The target is a heavy metal response regulator transcription factor, with the sequence: MRILIIEDEIKIATYLVKGLKESGYQAECVHLGLQGLEMLKRDQYDLLILDVMLPDIDGWSVLQVLRQFSKIPVIFLTAKDQVMDRVKGLELGADDYLAKPFSYIELLARIKSLLRRQQYLQENELSISDLKMDLVSHKVWRSGKLIELSKTEFNLLRYLLLNKEQIVTRRQIGSEVWNINFDTDTNFIDVAVRRLRSKIDEAYELKLIHTIRGLGYKISVSL

The starting design is a 65-residue minibinder: SEAEKELRLLIRILRKIVKRFRRFLRKARKGKGSEKEYREIIESFRILASFFEDFAEKERRKARQ

Backbone model:
């Protein structure tokens, strides 16, 4: 887990870097917002700790630019009592904020919570475009609307999502979804795909499930 | 449009860097300018130029489609 700190107060930045390294993270600091943005664009980081007040540009501007190319969790370090902070933070995509003065233990707890949440989503969610599947709850949404699937429909959609952007054959679908490993009529697969389409695609202009003639099926954003 | 929003953001950032540079020049005329602050401002301009370049390349690709 690699953490970047953008904080102009050198003693605070050094203290945070040392504490995060002792807690098992890779940590680096910079003191300018634009320098931090260059590093975030060049390298992969898992979380950003971002002071709102910086000498070159403010942390709000840093977040706005960052969200053009990255979704990593961001914790703002703020001076207290900004009138529009919560609404502005939500609209800009901030994940948490922490008022100065703060304890290292409090910051560490927020870091662990955000990284744990992101790991949960990576391990337990499949998605493409506005379609989301929660592997734990077995819930599926399209454009935020809950979609009721049968067990077979859920398993079919899961297999398509695990192979998103790739063609899967009827034989592969039969093997992985119905555990059929011999030559047989595959009409039931075409029926299942049609039922799945009626629930996730029919009401929407962007169709996600595609028939690839002579080859099989694909879930993708491209036609 | 998303492109218009991104351009306005980059222009706003440019204005902040120019404001910082004007403050630095006032200090320099009084003999109080620091070499570190000067280098930071020049680096800020270089970095911002790269973001403008990336924006321009992205818009050129859209126009070819």

The site comprises a helical stretch of the target from L34 to K41, another from S61 to F69, and the loop residues L32 and P55 to D58. Binder helix 1 runs from target Q68 to target P55, presenting E6, L9, R12, I13, K16, I17 and R20. Binder helix 2 runs from target L32 to target K41 and F69, presenting E40, E43, R46, I47, F51 and D54. All structures and effects on binding described here are computed estimates, not measurements.

## Variant 1: R20M

R20M, placed in the starting design, is predicted to be unfavorable to binding. Binder R20 rests against P55 and D56 of the target loop, whereas the methionine variant cannot be placed reliably on the target. A positive charge near the acidic D56 may help locate helix 1, and R20 is retained.

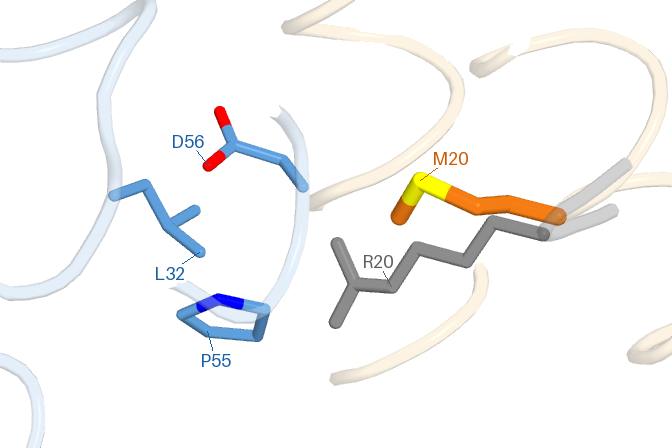
R20M beside target L32, P55 and D56, with the old side chain in gray, the new one in orange and target residues in blue. Only one of the repeated predictions is pictured each time, with dashes for its possible hydrogen bonds; some don't hold up in repeat predictions, and the text doesn't count them.

## Variant 2: F51L

Carrying F51L, the binder is impaired in predicted binding relative to the starting design. The phenylalanine on helix 2 lies against target L37, K41, V65 and F69, while leucine reaches only V65. Although still hydrophobic, leucine is probably too small to span this largely nonpolar patch, and it is not kept.

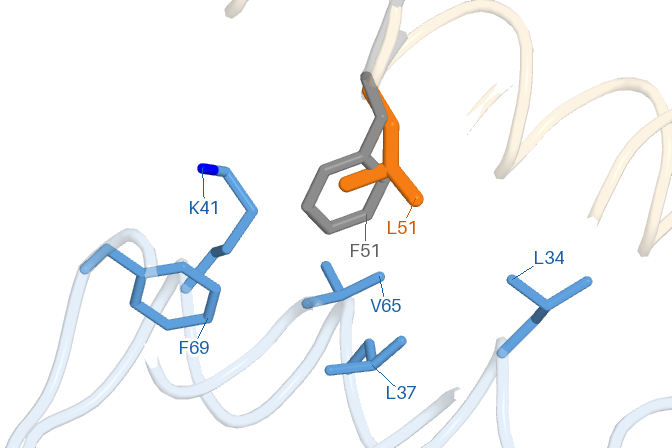
F51L with target L34, L37, K41, V65 and F69.

## Variant 3: I47W

The modeled complex suggests that I47W loosens binding compared with the starting design. Tryptophan preserves the isoleucine's contacts with target L34, Q35 and E38 and adds L32. Binder S50 gains a hydrogen bond to E38, and binder E43 no longer lies near that like charge, but binder R46 loses its salt bridge to E38 and F51 parts from target F69. The bulky ring may displace helix 2, and I47 stays.

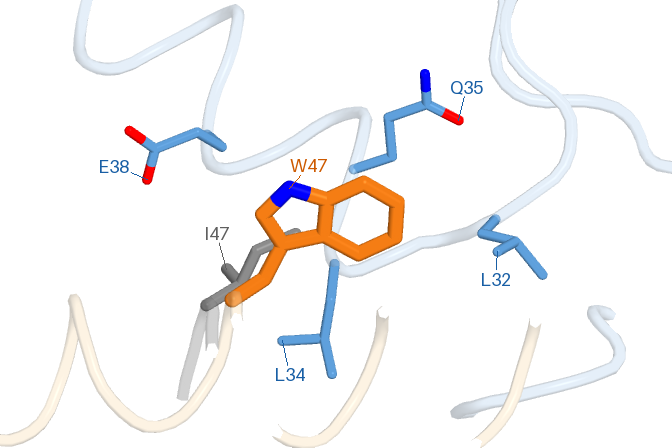
I47W with target L32, L34, Q35 and E38.

## Variant 4: L48I

Next to the starting design, the L48I variant is predicted to bind better. Neither side chain at this helix 2 position makes a lasting contact with the target. Elsewhere, binder R12 loses its hydrogen bond to target Q64 and R20 its contact with target P55, so the contacts do not explain the gain. L48I is carried forward.

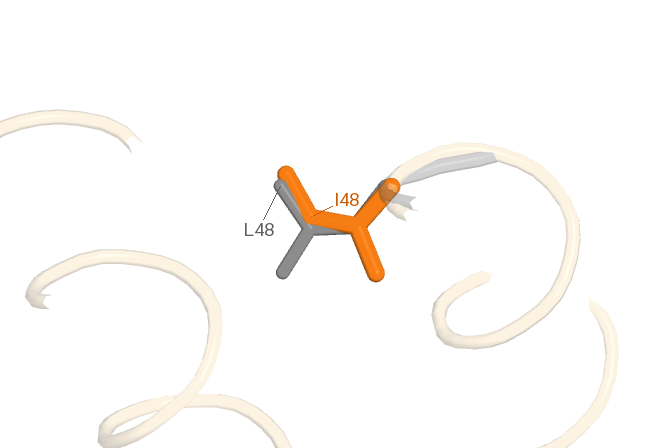
L48I, with no target residue near enough to be drawn.

## Variant 5: I13V

I13V produces computed binding about equivalent to that of the best design so far. Isoleucine on helix 1 touches target L34 and S61, and the shorter valine meets I57 instead. Binder L9 also reaches target Q68, and R20 forms a hydrogen bond to the backbone of target P55. Gains and losses apparently balance, and the substitution is not adopted here.

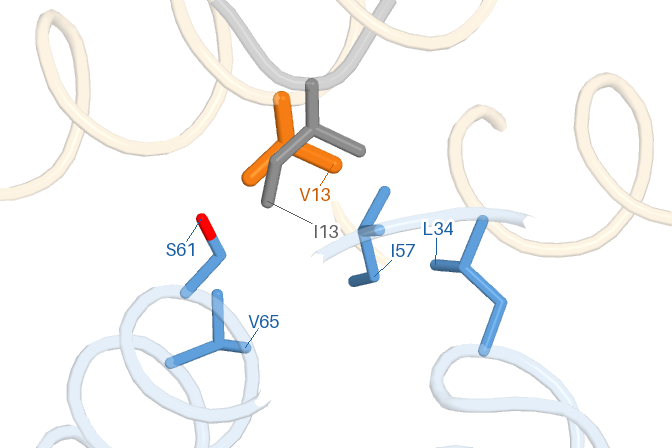
I13V with target L34, I57, S61 and V65.

## Variant 6: R29K

In the prediction, R29K seems inconsequential for binding when placed in the best design so far. This helix 1 position stays positively charged and has no persistent target contact with either side chain, which fits the lack of effect. R29 is retained.

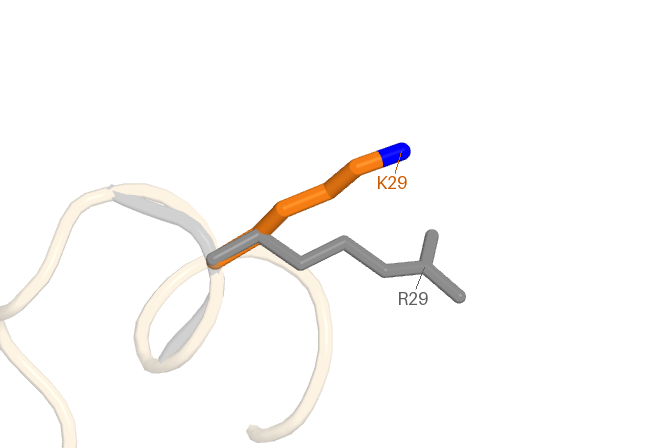
R29K, with the old binder laid onto the new pose and no target residue close enough to draw.

## Variant 7: S44Q

With S44Q, the binder is greatly impaired in predicted binding relative to the best design so far. The serine on helix 2 only grazes target L34 and D56, and the glutamine variant has no dependable bound arrangement. There may be too little room for a longer side chain, so serine stays.

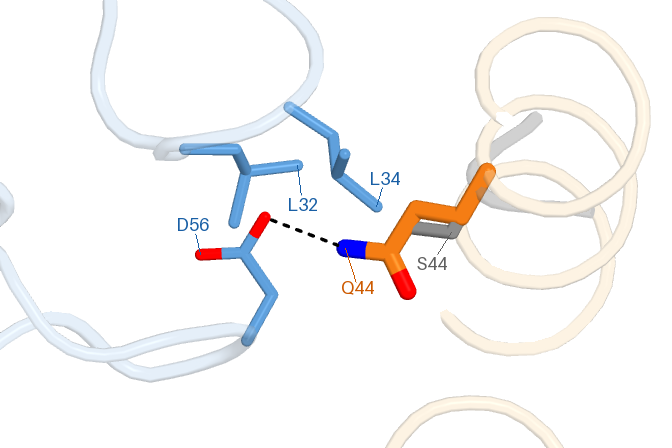
S44Q with target L32, L34 and D56.

## Variant 8: I13T

Modeling suggests that I13T loosens binding sharply versus the best design so far. Isoleucine lies against target L34 and S61, but with threonine the binder's position becomes uncertain. Threonine is close in size and shape to the tolerated valine, so the likely cost is a hydroxyl group in nonpolar surroundings. The substitution is dropped.

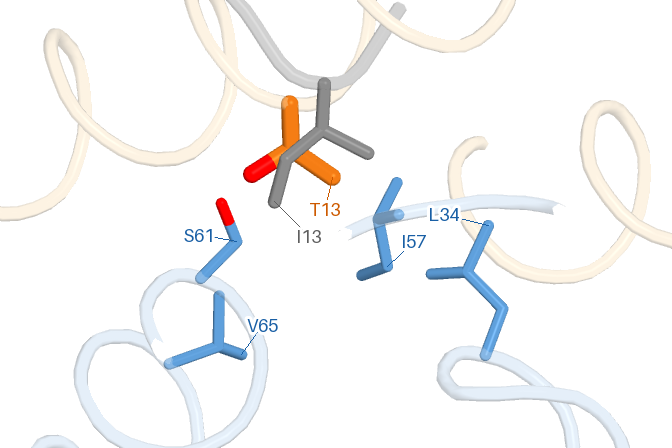
I13T with target L34, I57, S61 and V65.

## Variant 9: I13K

Next to the best design so far, the I13K variant is expected to bind far worse. Again no reliable complex emerges. Lysine would bring a long, charged side chain into the space by target L34 and S61, where shedding its water is presumably costly. It too is dropped.

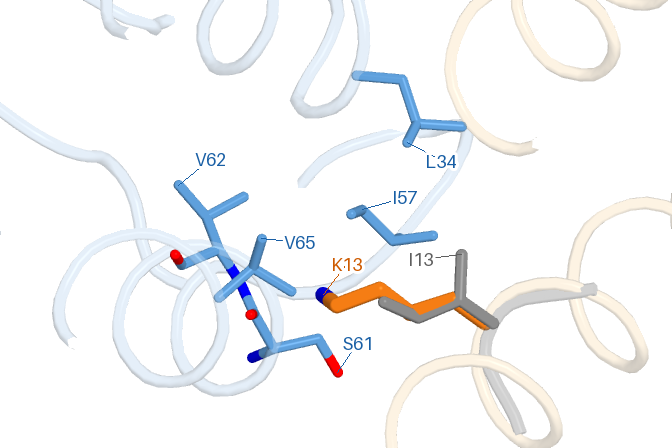
I13K laid onto the earlier design's pose, with target L34, I57, S61, V62 and V65.

## Variant 10: E43K

E43K produces looser predicted binding than the best design so far. Glutamate on helix 2 sits near the like charge of target E38, and lysine turns that pairing into a salt bridge. On the other helix, however, binder K16 loses its hydrogen bond to target S61. That loss may contribute, as may the added positive charge beside binder R46. E43 is retained.

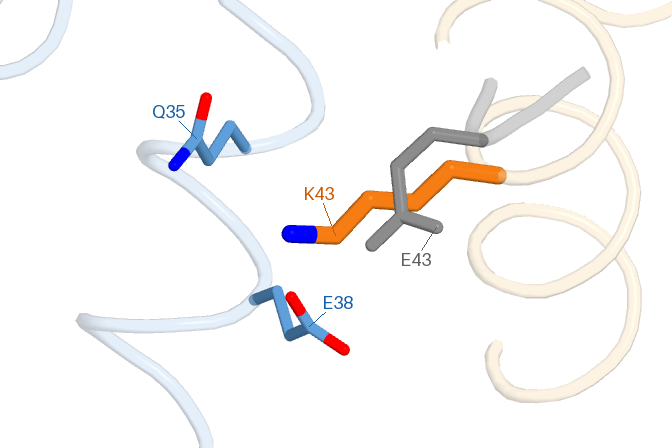
E43K with target Q35 and E38.

## Variant 11: F51L

F51L, now placed in the best design so far alongside L48I, is predicted to be strongly unfavorable. Leucine again holds on to target V65 but gives up L37, K41 and F69, and this time binder D54 also stops packing against K41. The broad aromatic ring appears to matter in both backgrounds, and F51 stays.

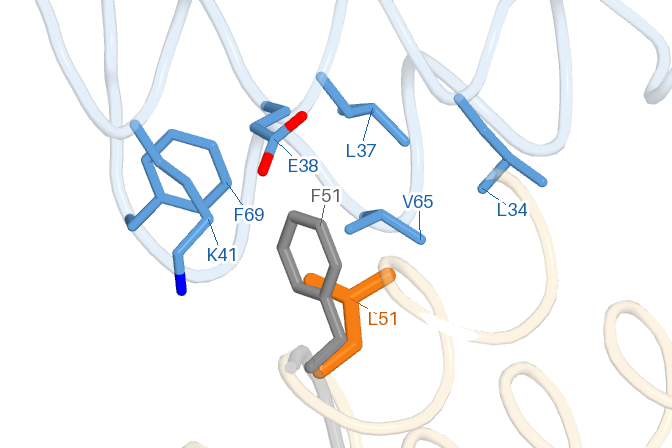
F51L with target L34, L37, E38, K41, V65 and F69.

## Variant 12: K16Q

Carrying K16Q, the binder is improved in predicted binding over the best design so far. Both side chains at this helix 1 position touch target I57 and hydrogen-bond to S61. Glutamine, however, replaces the salt bridge to target D58 with hydrogen bonds to its backbone and side chain. An amide can both donate and accept, which may suit this loop better than a charge does.

Binder I13 and R20 also gain contact with target I57 and P55, respectively, while binder F51 and D54 lose their packing against target F69 and K41. The design carried forward is L48I+K16Q.

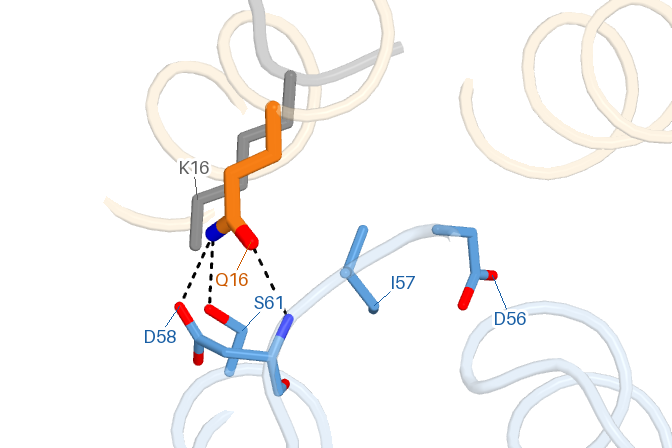
K16Q with target D56, I57, D58 and S61.

## Variant 13: Q16Y

The modeled complex suggests that Q16Y greatly loosens binding versus the best design so far. Tyrosine leans on target D56 and I57 without the hydrogen bonds to D58 and S61, and binder R20 loses target P55. Binder S50 gains a hydrogen bond to target K41 and F51 regains target F69, but these apparently cannot replace the polar contacts. Q16 is kept.

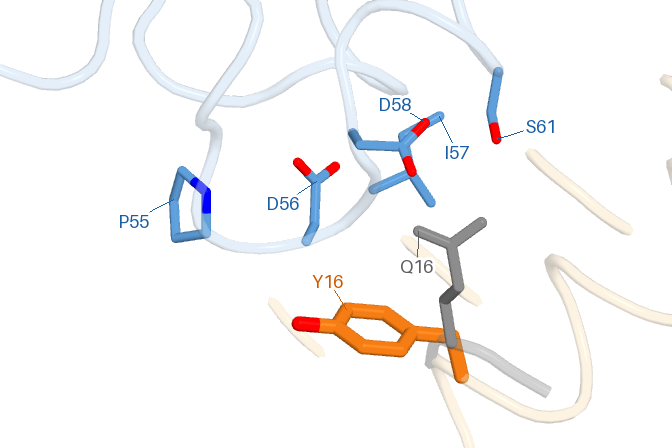
Q16Y with target P55, D56, I57, D58 and S61.

## Variant 14: Q16S

Next to the best design so far, the Q16S variant is computed to bind worse. Serine hydrogen-bonds to the backbone of target D56 but seems too short to bridge D58 and S61. Binder F51 recovers target F69, while binder R20 and I47 lose target P55 and Q35, respectively. Polarity alone appears insufficient, and glutamine remains.

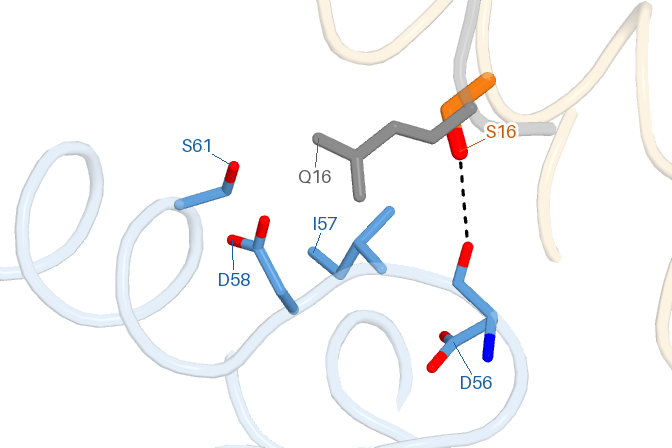
Q16S with target D56, I57, D58 and S61.

## Variant 15: I47F

I47F produces much looser predicted binding than the best design so far. Phenylalanine retains target L34 and E38 but loses Q35. As with tryptophan, target E38 is no longer close to binder E43 or bridged to binder R46. An aromatic ring here probably disturbs the seating of helix 2, and isoleucine is retained.

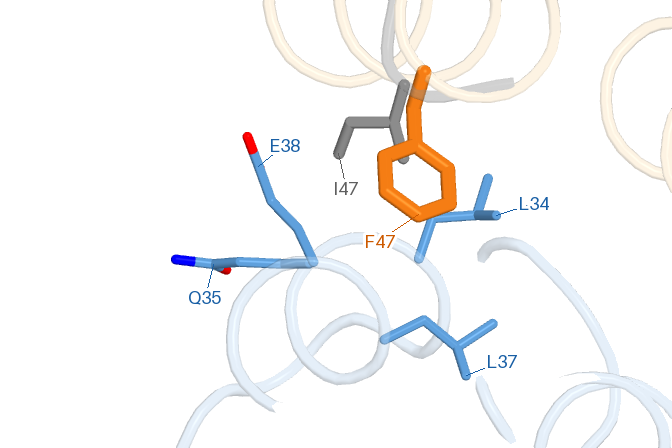
I47F with target L34, Q35, L37 and E38.

## Variant 16: E40Y

E40Y, placed in the best design so far, appears highly unfavorable to binding in the model. Both side chains on helix 2 contact target L32. The differences arise on helix 1, where I13 loses target I57 and Q16 loses its hydrogen bonds to target D58. The larger ring may shift the binder away from the loop, and E40 stays.

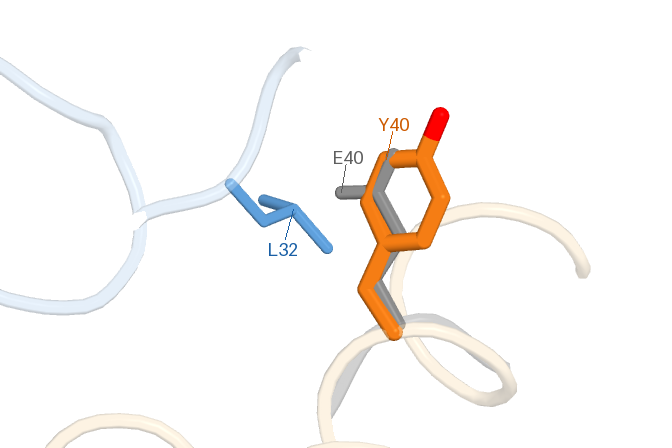
E40Y with target L32.

## Variant 17: R29K

Carrying R29K, the binder is essentially unchanged in predicted binding from the best design so far, now L48I+K16Q. As before, neither arginine nor lysine engages the target consistently, and the substitution is not taken up.

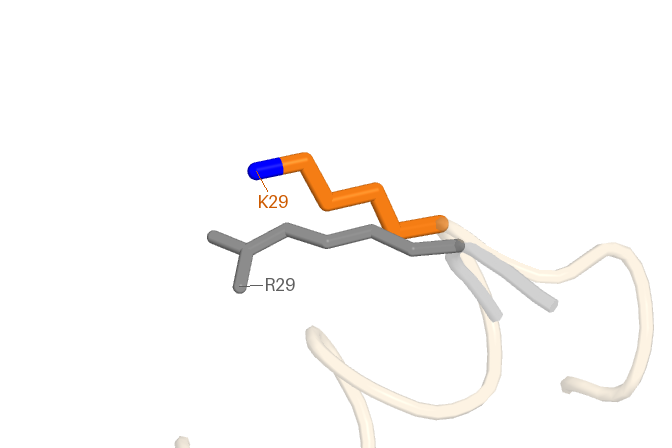
R29K, with no target residue within drawing range.

## Variant 18: I13V

The modeled complex suggests that I13V tightens binding versus the best design so far. Isoleucine in this background touches target I57 and S61. Valine keeps only I57, and binder F51 regains target F69. Since the same substitution is about neutral with K16 present, the smaller side chain may let the binder settle more favorably once Q16 engages the loop. I13V is kept.

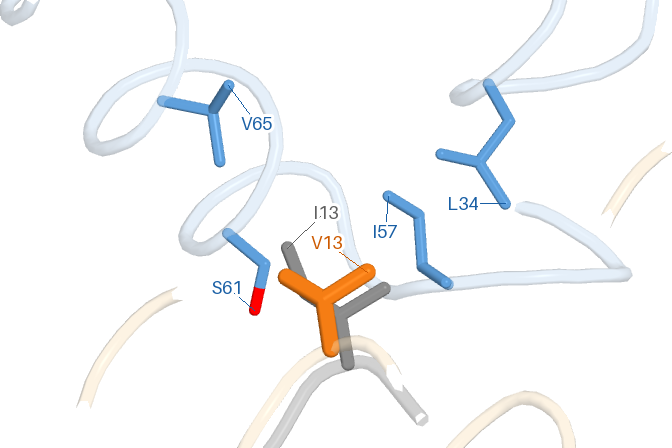
I13V with target L34, I57, S61 and V65.

## The final design and what the target favors

The best design overall is I13V+K16Q+L48I, predicted to bind far better than the starting design and with a confidently modeled interface. Its sequence is: SEAEKELRLLIRVLRQIVKRFRRFLRKARKGKGSEKEYREIIESFRIIASFFEDFAEKERRKARQ

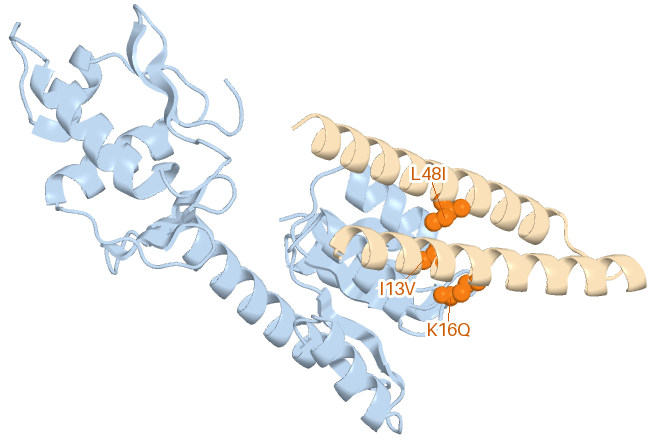
The whole final complex, with the target in pale blue, the binder in pale orange and side chains that differ from the start as orange spheres.

On binder helix 1, the predictions favor a compact nonpolar residue at position 13, with valine against target I57 preferred when glutamine occupies position 16. That glutamine hydrogen-bonds to target D58 and S61 and fares better than lysine, serine or tyrosine. Arginine at 20, beside target P55 and D56, is preferred to methionine. Binder E6, L9 and I17 add further packing, although none is varied.

On binder helix 2, the predictions favor phenylalanine at 51 to cover target L37, K41, V65 and F69, and isoleucine at 47 against target L34, Q35 and E38. Salt bridges from binder R46 to target E38 and from binder D54 to target K41 flank these residues. Isoleucine is also preferred to leucine at 48, for reasons the contacts do not reveal.

The predictions disfavor threonine or lysine at binder position 13, leucine at 51, and added bulk in the form of tyrosine at 40, glutamine at 44 or an aromatic ring at 47. Lysine at 43 is disfavored despite its new salt bridge, so an attractive local contact is best judged together with what changes across the rest of the interface.